# Design review: an antibody Fv against a DNA primase/nucleoside triphosphatase domain protein

The target was a DNA primase/nucleoside triphosphatase C-terminal domain-containing protein from Eubacteriales.

Target sequence: MLNVNAIENDLYAKVCDGFAEYAEKRLIKYQSVLDFLRATDLKAIVNLTTGQVYELYVGFCESRGYEKLEHTVFSRTICECGFQTHHLIKTVNGKRKKNIYFTMW

Starting Fv, with heavy and light chains each numbered sequentially: VH: EVQLVESGGGLVQPGGSLRLSCAASGFTFDYDIVHWVRQSPGKGLEWVARIVTGNGKTRYADSVKGRFTISADTSKNTAYLQMNSLRAEDTAIYYCSRADPYLYDALAYWGQGTLVTVSS VL: DIQMTQSPILLSASVGDRVTITCRASQDILAALAWYQQRTNGSPRLLIYSSSNLQSGVPSRFSGSRSGTDFTLTISSLQPEDEADYYCQQNLRTPWTFGAGTKVEIK

Modelled complex:
Amino acid sequence: MLNVNAIENDLYAKVCDGFAEYAEKRLIKYQSVLDFLRATDLKAIVNLTTGQVYELYVGFCESRGYEKLEHTVFSRTICECGFQTHHLIKTVNGKRKKNIYFTMW
Amino acid sequence: EVQLVESGGGLVQPGGSLRLSCAASGFTFDYDIVHWVRQSPGKGLEWVARIVTGNGKTRYADSVKGRFTISADTSKNTAYLQMNSLRAEDTAIYYCSRADPYLYDALAYWGQGTLVTVSS
Amino acid sequence: DIQMTQSPILLSASVGDRVTITCRASQDILAALAWYQQRTNGSPRLLIYSSSNLQSGVPSRFSGSRSGTDFTLTISSLQPEDEADYYCQQNLRTPWTFGAGTKVEIK
């Protein structure tokens, strides 16, 4: 399993600041994503598949009564703020599997 | 300095009604998430209901749907739980709790609890 | 509904011991798991959120970890004031369910 501890709070702070600026430009449409990013540890984001991160976002929206964005809109929004997606191979349930992950580079 | 104080508990017969209050201080109910969670010896901690004060959206546990109503009055900085058609299994200490949005809505603030006893 | 199975139900240990409490989710809840402490006659107190993040004001001897659907609360060196009941709670999907609790006693 990749160790993402090298992705530190500095990168997380930049993502949060960049996304806040982005959300202001798009008005309140993306408030749920902004709040989610501010509520969520960067380690949780980069250690989950993009689908798992989306499910965590959906759970957050359920808790707060937000109308969730669709997965593709959510992923695009996050990537516009500095995340990228990559296919990575990680061990899942004892098997090596290729999945898509959010990354900061 | 965030404080939550529950009140309104007491003894009530099956089929009766009771209204619990949760008075908040140290913050203003704008876009807050308030939960009711109850605790009994038989069932431990059980989530009961949640309200989002900013948009008024509610959720209920299946065990209380149709009998309990959660509400909030922002002018009084108070949340309420109206409990109707009470049953013996509703006997519990009732806590109100506030989720912290920066902690993935974990329940960071709790009141002292108020006891509801439903008995003949 | 997501069931949270907590073990052990009762744990007796000495001051200074390393204490481990386990919570298993019946479905994948990702990292959406909180730990609470409740002392006798007290209200629950948040210790850990999102499976591994320490709440402000909680001593560093407390830590949380996740392996799949198995979650662990660890007290690295048990102190007298840690005598309490401990509960896990998943908060990914409604209804937000708690484990049955673990009572930690000092020998």
């Amino acid at each position: 399993m990749l160790n993402v501890n090298a992705i530190e709070n500095d990168l997380y702070a930049k993502v949060c600041d960049g996304f806040a600026e982005y959300a202001e430009k798009r008005l309140i449409k993306y408030q749920s994503v902004l709040d989610f990013l501010r509520a969520t540890d960067l380690k949780a984001i980069v250690n989950l598949t993009t689908g798992q991160v989306y499910e965590l976002y959906v759970g957050f929206c359920e808790s707060r009564g937000y109308e969730k964005l669709e997965h593709t809109v959510f992923s695009r929004t996050i990537c516009e703020c500095g995340f990228q997606t990559h296919h990575l191979i990680k061990t899942v349930n004892g098997k090596r599997k290729k999945n898509i992950y959010f990354t900061m580079w | 300095e965030v404080q939550l104080v529950e009140s309104g508990g007491g003894l009530v017969q099956p089929g009766g009604s009771l209204r619990l209050s949760c008075a908040a201080s140290g913050f203003t109910f704008d876009y807050d998430i308030v939960h009711w969670v109850r605790q009994s010896p038989g069932k431990g901690l059980e989530w009961v209901a949640r309200i989002v004060t900013g948009n008024g959206k509610t959720r209920y546990a299946d065990s209380v749907k149709g009998r309990f109503t959660i509400s909030a009055d922002t002018s009084k900085n108070t949340a309420y739980l109206q409990m109707n058609s009470l049953r013996a299994e509703d006997t519990a200490i009732y806590y109100c709790s506030r989720a912290d949005p920066y902690l993935y809505d974990a329940l960071a603030y709790w009141g002292q609890g108020t006891l509801v006893t439903v008995s003949s | 509904d997501i069931q949270m199975t907590q073990s052990p139900i009762l744990l007796s240990a000495s001051v200074g011991d390393r204490v481990t409490i386990t919570c298993r989710a019946s479905q994948d809840i990702l990292a959406a798991l909180a730990w609470y402490q409740q002392r006798t006659n007290g209200s629950p107190r948040l210790l850990i959120y999102s499976s591994s993040n320490l709440q402000s004001g909680v001593p560093s001897r407390f830590s949380g970890s996740r392996s799949g659907t198995d979650f662990t609360l660890t007290i690295s060196s048990l102190q007298p004031e840690d005598e309490a009941d401990y509960y896990c709670q998943q908060n990914l999907r409604t209804p937000w369910t708690f484990g049955a609790g673990t009572k930690v006693e000092i020998k």

All structures and binding outcomes here were computed by a structure prediction model, and none was measured experimentally.

## The heavy-chain CDR3 and its neighbours

Round 1 combined heavy D105→N + light D28→E + light A32→N, and predicted affinity decreased sharply from the starting baseline. Heavy D105 had hydrogen-bonded to target S63 and formed a salt bridge with target R64, which neutral asparagine cannot do. Light D28 and A32 had only grazed target Q52 and L56, respectively. The variant could not be placed reliably, leaving its contacts unknown.

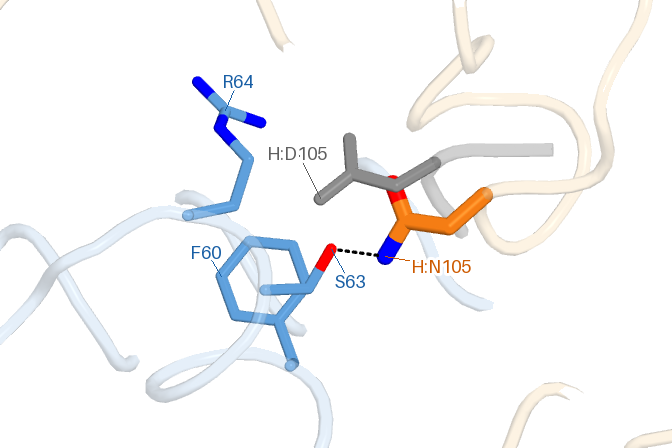
Heavy D105→N is shown with the old side chain gray, the new one orange, and target F60, S63 and R64 blue. The close-ups each come from a single predicted structure, whose polar contacts are dashed; the text counts only contacts that most of the models share.

In round 2, heavy Y102→K + heavy Y104→W + light W96→K scored far below the baseline. The original aromatics had rested against target R38, L56/F60 and E62/S63, respectively. No dependable complex emerged, though a lysine beside target R38 could plausibly have been repelled.

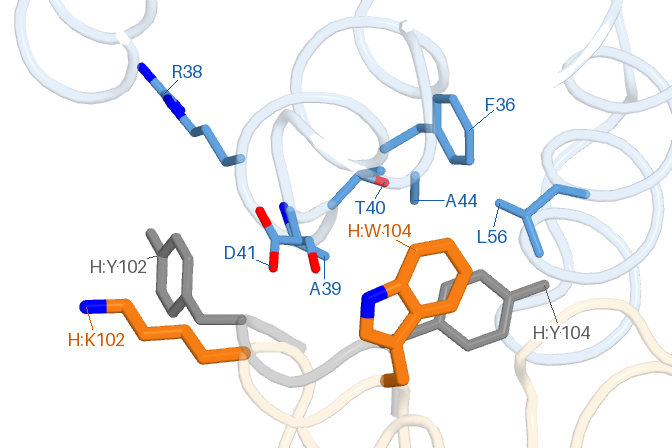
Heavy Y104→W + heavy Y102→K appear with target F36, R38, A39, T40, D41, A44 and L56.

Round 3, heavy Y102→D + heavy D105→N + light T94→L, was predicted to be strongly deleterious. It removed the ring lying against target R38 and the charge paired with target R64, while enlarging a side chain touching target E62. The resulting binding mode was uncertain.

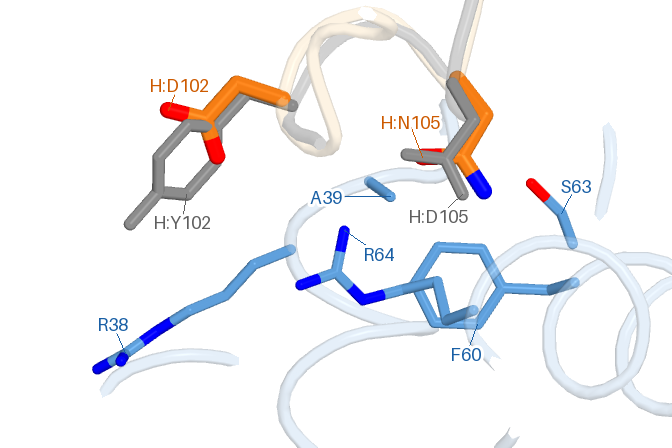
Heavy D105→N + heavy Y102→D are overlaid on the baseline pose beside target R38, A39, F60, S63 and R64.

Predicted affinity also fell steeply in round 4, with heavy Y104→F + heavy D105→N + light T94→L. Phenylalanine lacks the hydroxyl through which heavy Y104 had bonded to the backbone of target L56 and F60. No trustworthy structure was obtained, but the recurrence of heavy D105→N made that mutation a suspect.

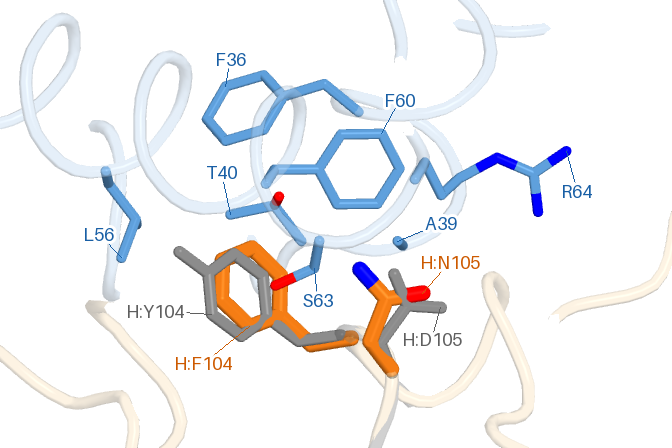
Heavy Y104→F + heavy D105→N are drawn with target F36, A39, T40, L56, F60, S63 and R64.

Round 5 tested heavy D105→S alone, which scored below the baseline. Serine can hydrogen-bond but is shorter and uncharged. Although the new geometry was unresolved, this isolated change suggested that the salt bridge to target R64 mattered.

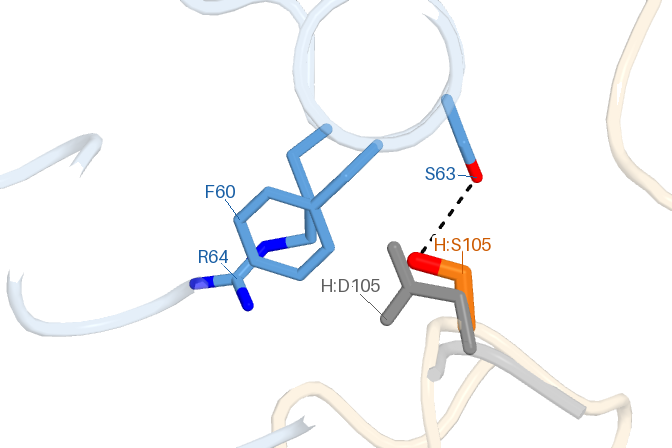
Heavy D105→S is shown beside target F60, S63 and R64.

## The surrounding loops and the hydrophobic patch

Round 6 brought heavy V52→T + light A32→P + light R93→V and a large decrease in predicted affinity. Heavy V52 had leaned on target R64, and light R93 had paired with target E55. Losing that charge pair, or constraining light CDR1 with proline near target L56, may have hurt, but no reliable pose was available to check.

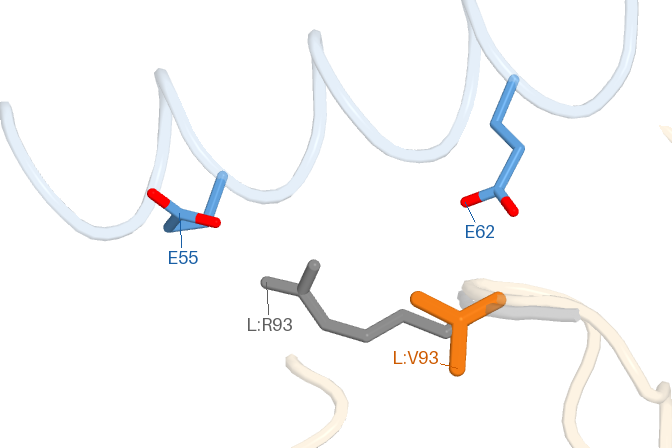
Light R93→V is superimposed on the baseline pose with target E55 and E62.

Heavy R50→H + heavy V52→Q + light N53→K scored far below the baseline in round 7. Heavy R50 had donated hydrogen bonds to the backbone of target E62 and S63, perhaps beyond histidine's reach. The other mutations altered partners of target R64 and D41, and the uncertain structure left the cause open.

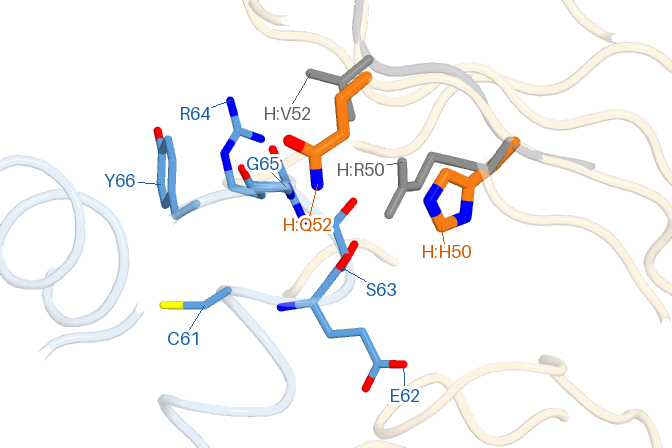
Heavy V52→Q + heavy R50→H are laid onto the baseline pose alongside target C61 through Y66.

Round 8, heavy Y104→Q, was predicted to be roughly neutral and was not kept. Glutamine gave up tyrosine's contacts with target L56 and F60 and bonded to the backbone of target A39. Elsewhere, contacts with target R38 and D41 were lost, while new hydrogen bonds from light R93 and T94 to target E55 and E62 may have compensated.

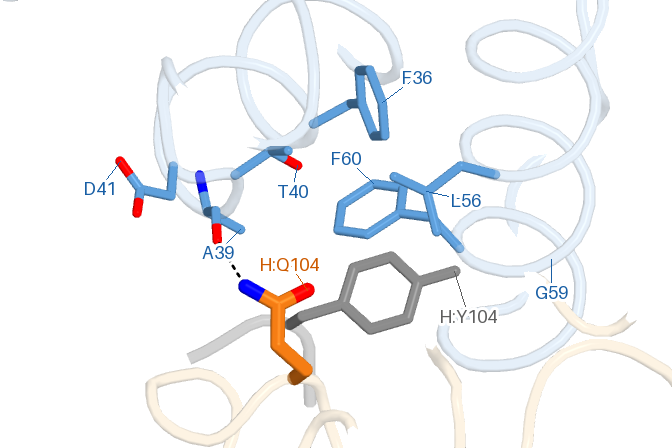
Heavy Y104→Q appears among target F36, A39, T40, D41, L56, G59 and F60.

With heavy I33→A + heavy Y104→W + light L92→Y in round 9, predicted affinity decreased greatly. Alanine shortened a side chain that had touched target R64, while both other mutations added bulk beside target L56. Crowding was possible, but the model offered no convincing arrangement.

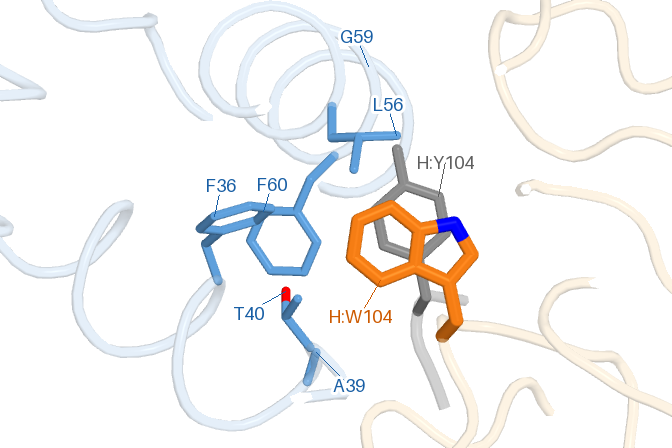
Heavy Y104→W is drawn against target F36, A39, T40, L56, G59 and F60.

In round 10, heavy I33→V scored far above the baseline and replaced it. Valine, one carbon smaller, preserved this CDR1 position's packing against target R64. Heavy Y31 and K57 gained hydrogen bonds to the backbone of target R64 and G65, respectively, and heavy P101 came against target R64. The trim may have let neighbouring loops settle closer.

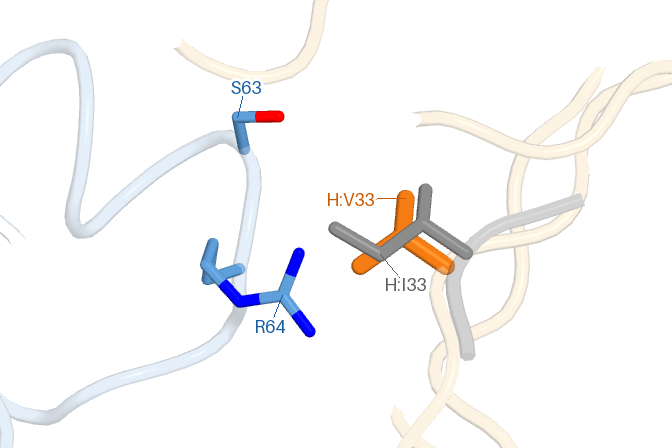
Heavy I33→V is shown next to target S63 and R64.

## The light-chain side of the interface

Round 11 introduced light N53→K, which was predicted to be deleterious. A hydrogen bond from this CDR2 position to target D41 became a salt bridge, and heavy Y104 gained contacts with target T40 and D41. However, the recently acquired hydrogen bonds of heavy Y31 and K57 disappeared, suggesting that a local gain had cost fit elsewhere.

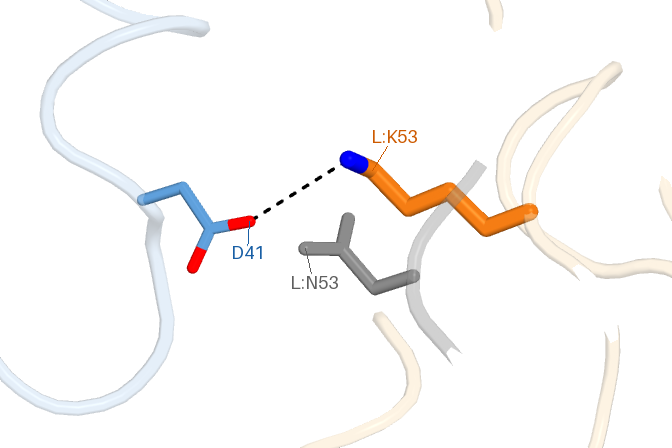
Light N53→K is drawn with target D41.

Round 12 combined heavy Y104→F + light L30→I + light T94→L, which increased predicted affinity and became the baseline. Heavy F104 lost the hydroxyl's hydrogen bonds but stayed against target F36, L56 and F60, a nonpolar patch suited to a plain ring. Light I30 additionally reached target L48. Light L94 packed against target E62, which threonine had only brushed in the preceding baseline, and bonded to it through its own backbone.

No mutation could be credited individually. Two had appeared in round 4, adding suspicion to heavy D105→N there, although the backgrounds differed.

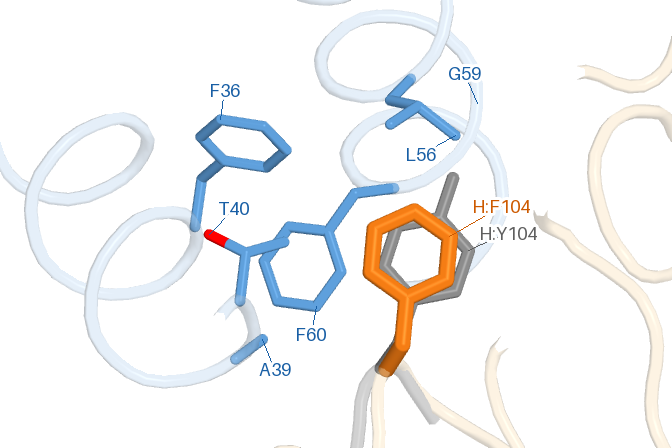
Heavy Y104→F appears with target F36, A39, T40, L56, G59 and F60.

In round 13, heavy A99→I + light A31→I + light N53→K was predicted to be beneficial, and all three were carried forward. Light I31 lay against target L56, which alanine had scarcely reached, plausibly burying more nonpolar surface. Heavy I99 made a new, glancing contact with target R64, and light K53 turned a marginal contact with target D41 into a salt bridge. Since the lysine had scored worse alone, either its effect depended on context or its companions outweighed it.

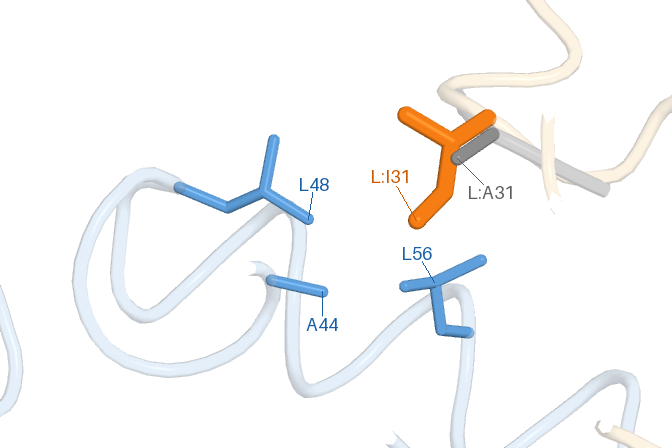
Light A31→I is shown near target A44, L48 and L56.

## The contacts around target E62, S63 and R64

Round 14, heavy V52→H + heavy R59→V + heavy D105→R, scored far below the baseline. It removed the charges that had paired heavy R59 with target E62 and heavy D105 with target R64, and enlarged another neighbour of that target arginine. Repulsion between arginines was a reasonable guess, though the complex could not be modelled with confidence.

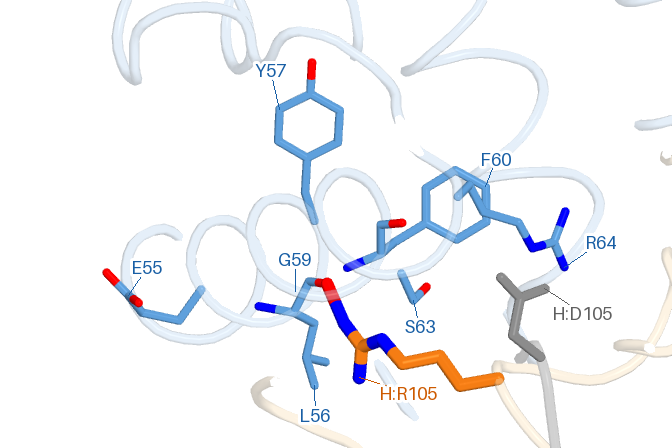
Heavy D105→R is drawn among target E55, L56, Y57, G59, F60, S63 and R64.

Heavy R59→N left predicted affinity about unchanged in round 15 and was not adopted. The salt bridge to target E62 vanished, and asparagine found no lasting partner. That pair therefore seemed dispensable, and its loss an unlikely explanation for round 14.

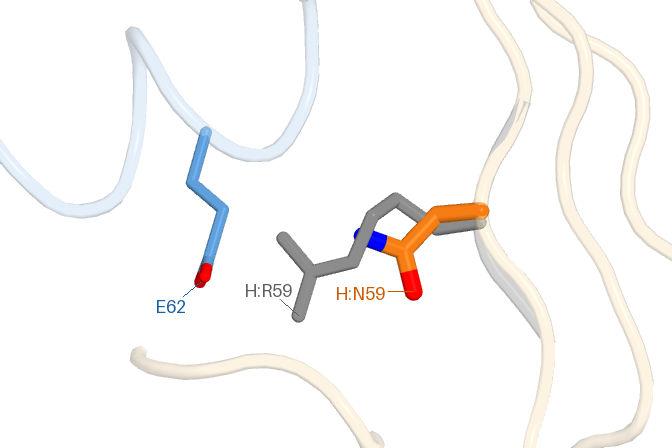
Heavy R59→N appears beside target E62.

Round 16 tried heavy R59→E + heavy D105→A + light I30→L, and predicted affinity decreased. Heavy E59 did not engage the target, heavy A105 lost the salt bridge and only skimmed target S63, and light L30 no longer reached target L48 or E55. New hydrogen bonds from the backbone of heavy D100 and L103 to target R64 apparently did not make up the difference.

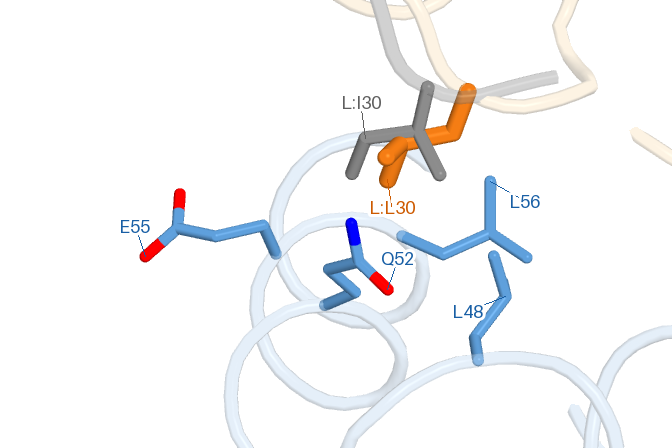
Light I30→L is shown with target L48, Q52, E55 and L56.

In round 17, heavy P101→F + light L94→Y + light W96→L was predicted to be highly deleterious. Heavy F101 met target R38 and A39, whereas proline's backbone had bonded to target R64. Light Y94 touched target E62 and S63, but light L96 lost tryptophan's contact with the latter. Heavy F104 also lost target F36 and A39, suggesting an unfavourable rearrangement of heavy CDR3.

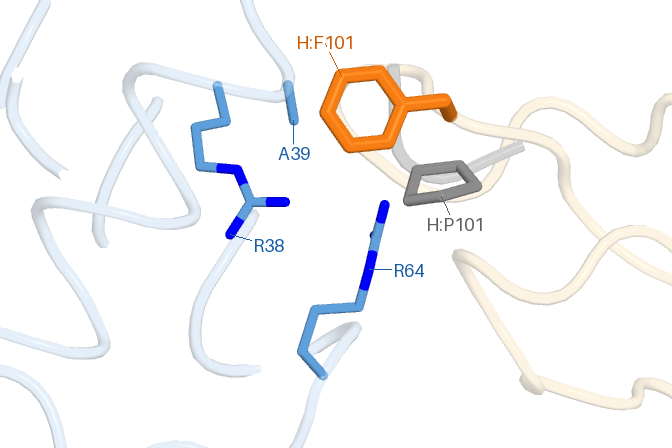
Heavy P101→F is drawn near target R38, A39 and R64.

## The whole interface

The best design came from round 13 and scored far above the start, with a confidently predicted interface. It carried heavy I33→V + heavy A99→I + heavy Y104→F + light L30→I + light A31→I + light N53→K + light T94→L.

Final sequence: VH: EVQLVESGGGLVQPGGSLRLSCAASGFTFDYDVVHWVRQSPGKGLEWVARIVTGNGKTRYADSVKGRFTISADTSKNTAYLQMNSLRAEDTAIYYCSRIDPYLFDALAYWGQGTLVTVSS VL: DIQMTQSPILLSASVGDRVTITCRASQDIIIALAWYQQRTNGSPRLLIYSSSKLQSGVPSRFSGSRSGTDFTLTISSLQPEDEADYYCQQNLRLPWTFGAGTKVEIK

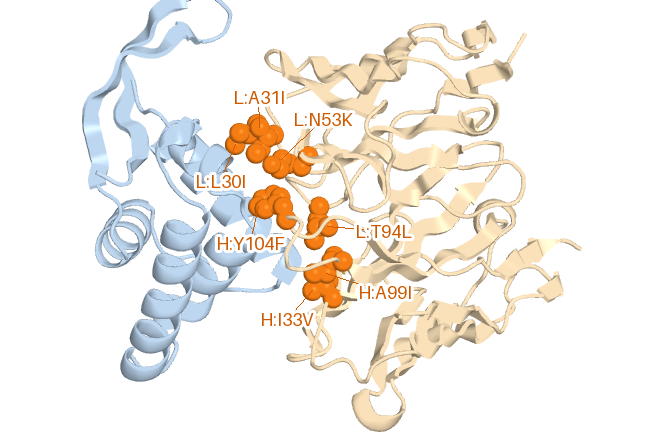
The final complex shows the target in pale blue, the binder in pale orange, and side chains changed from the start as orange spheres.

The predictions favoured aspartate at heavy 105, facing target S63 and R64; every variant replacing it scored lower. Heavy R50, V52, K57 and P101, with light L94 and W96, surrounded the same helix end with packing and hydrogen bonds. Valine was preferred to isoleucine at heavy 33, the only gain traced to a single mutation.

Around target L56 and F60, the predictions favoured nonpolar cover from heavy F104 and light I30, I31 and L92, although glutamine was tolerated at heavy 104. Heavy Y102 lay against target R38, and light R93 paired with target E55, but neither was tested alone. Other salt bridges were no guarantee: heavy R59 appeared optional, and light K53 was accepted only in combination.

The clearest change to avoid was removing or reversing the charge at heavy 105. Tryptophan at heavy 104 and replacements of heavy R50, V52 or Y102 or light W96 also warranted caution, though that evidence came entirely from combined mutations.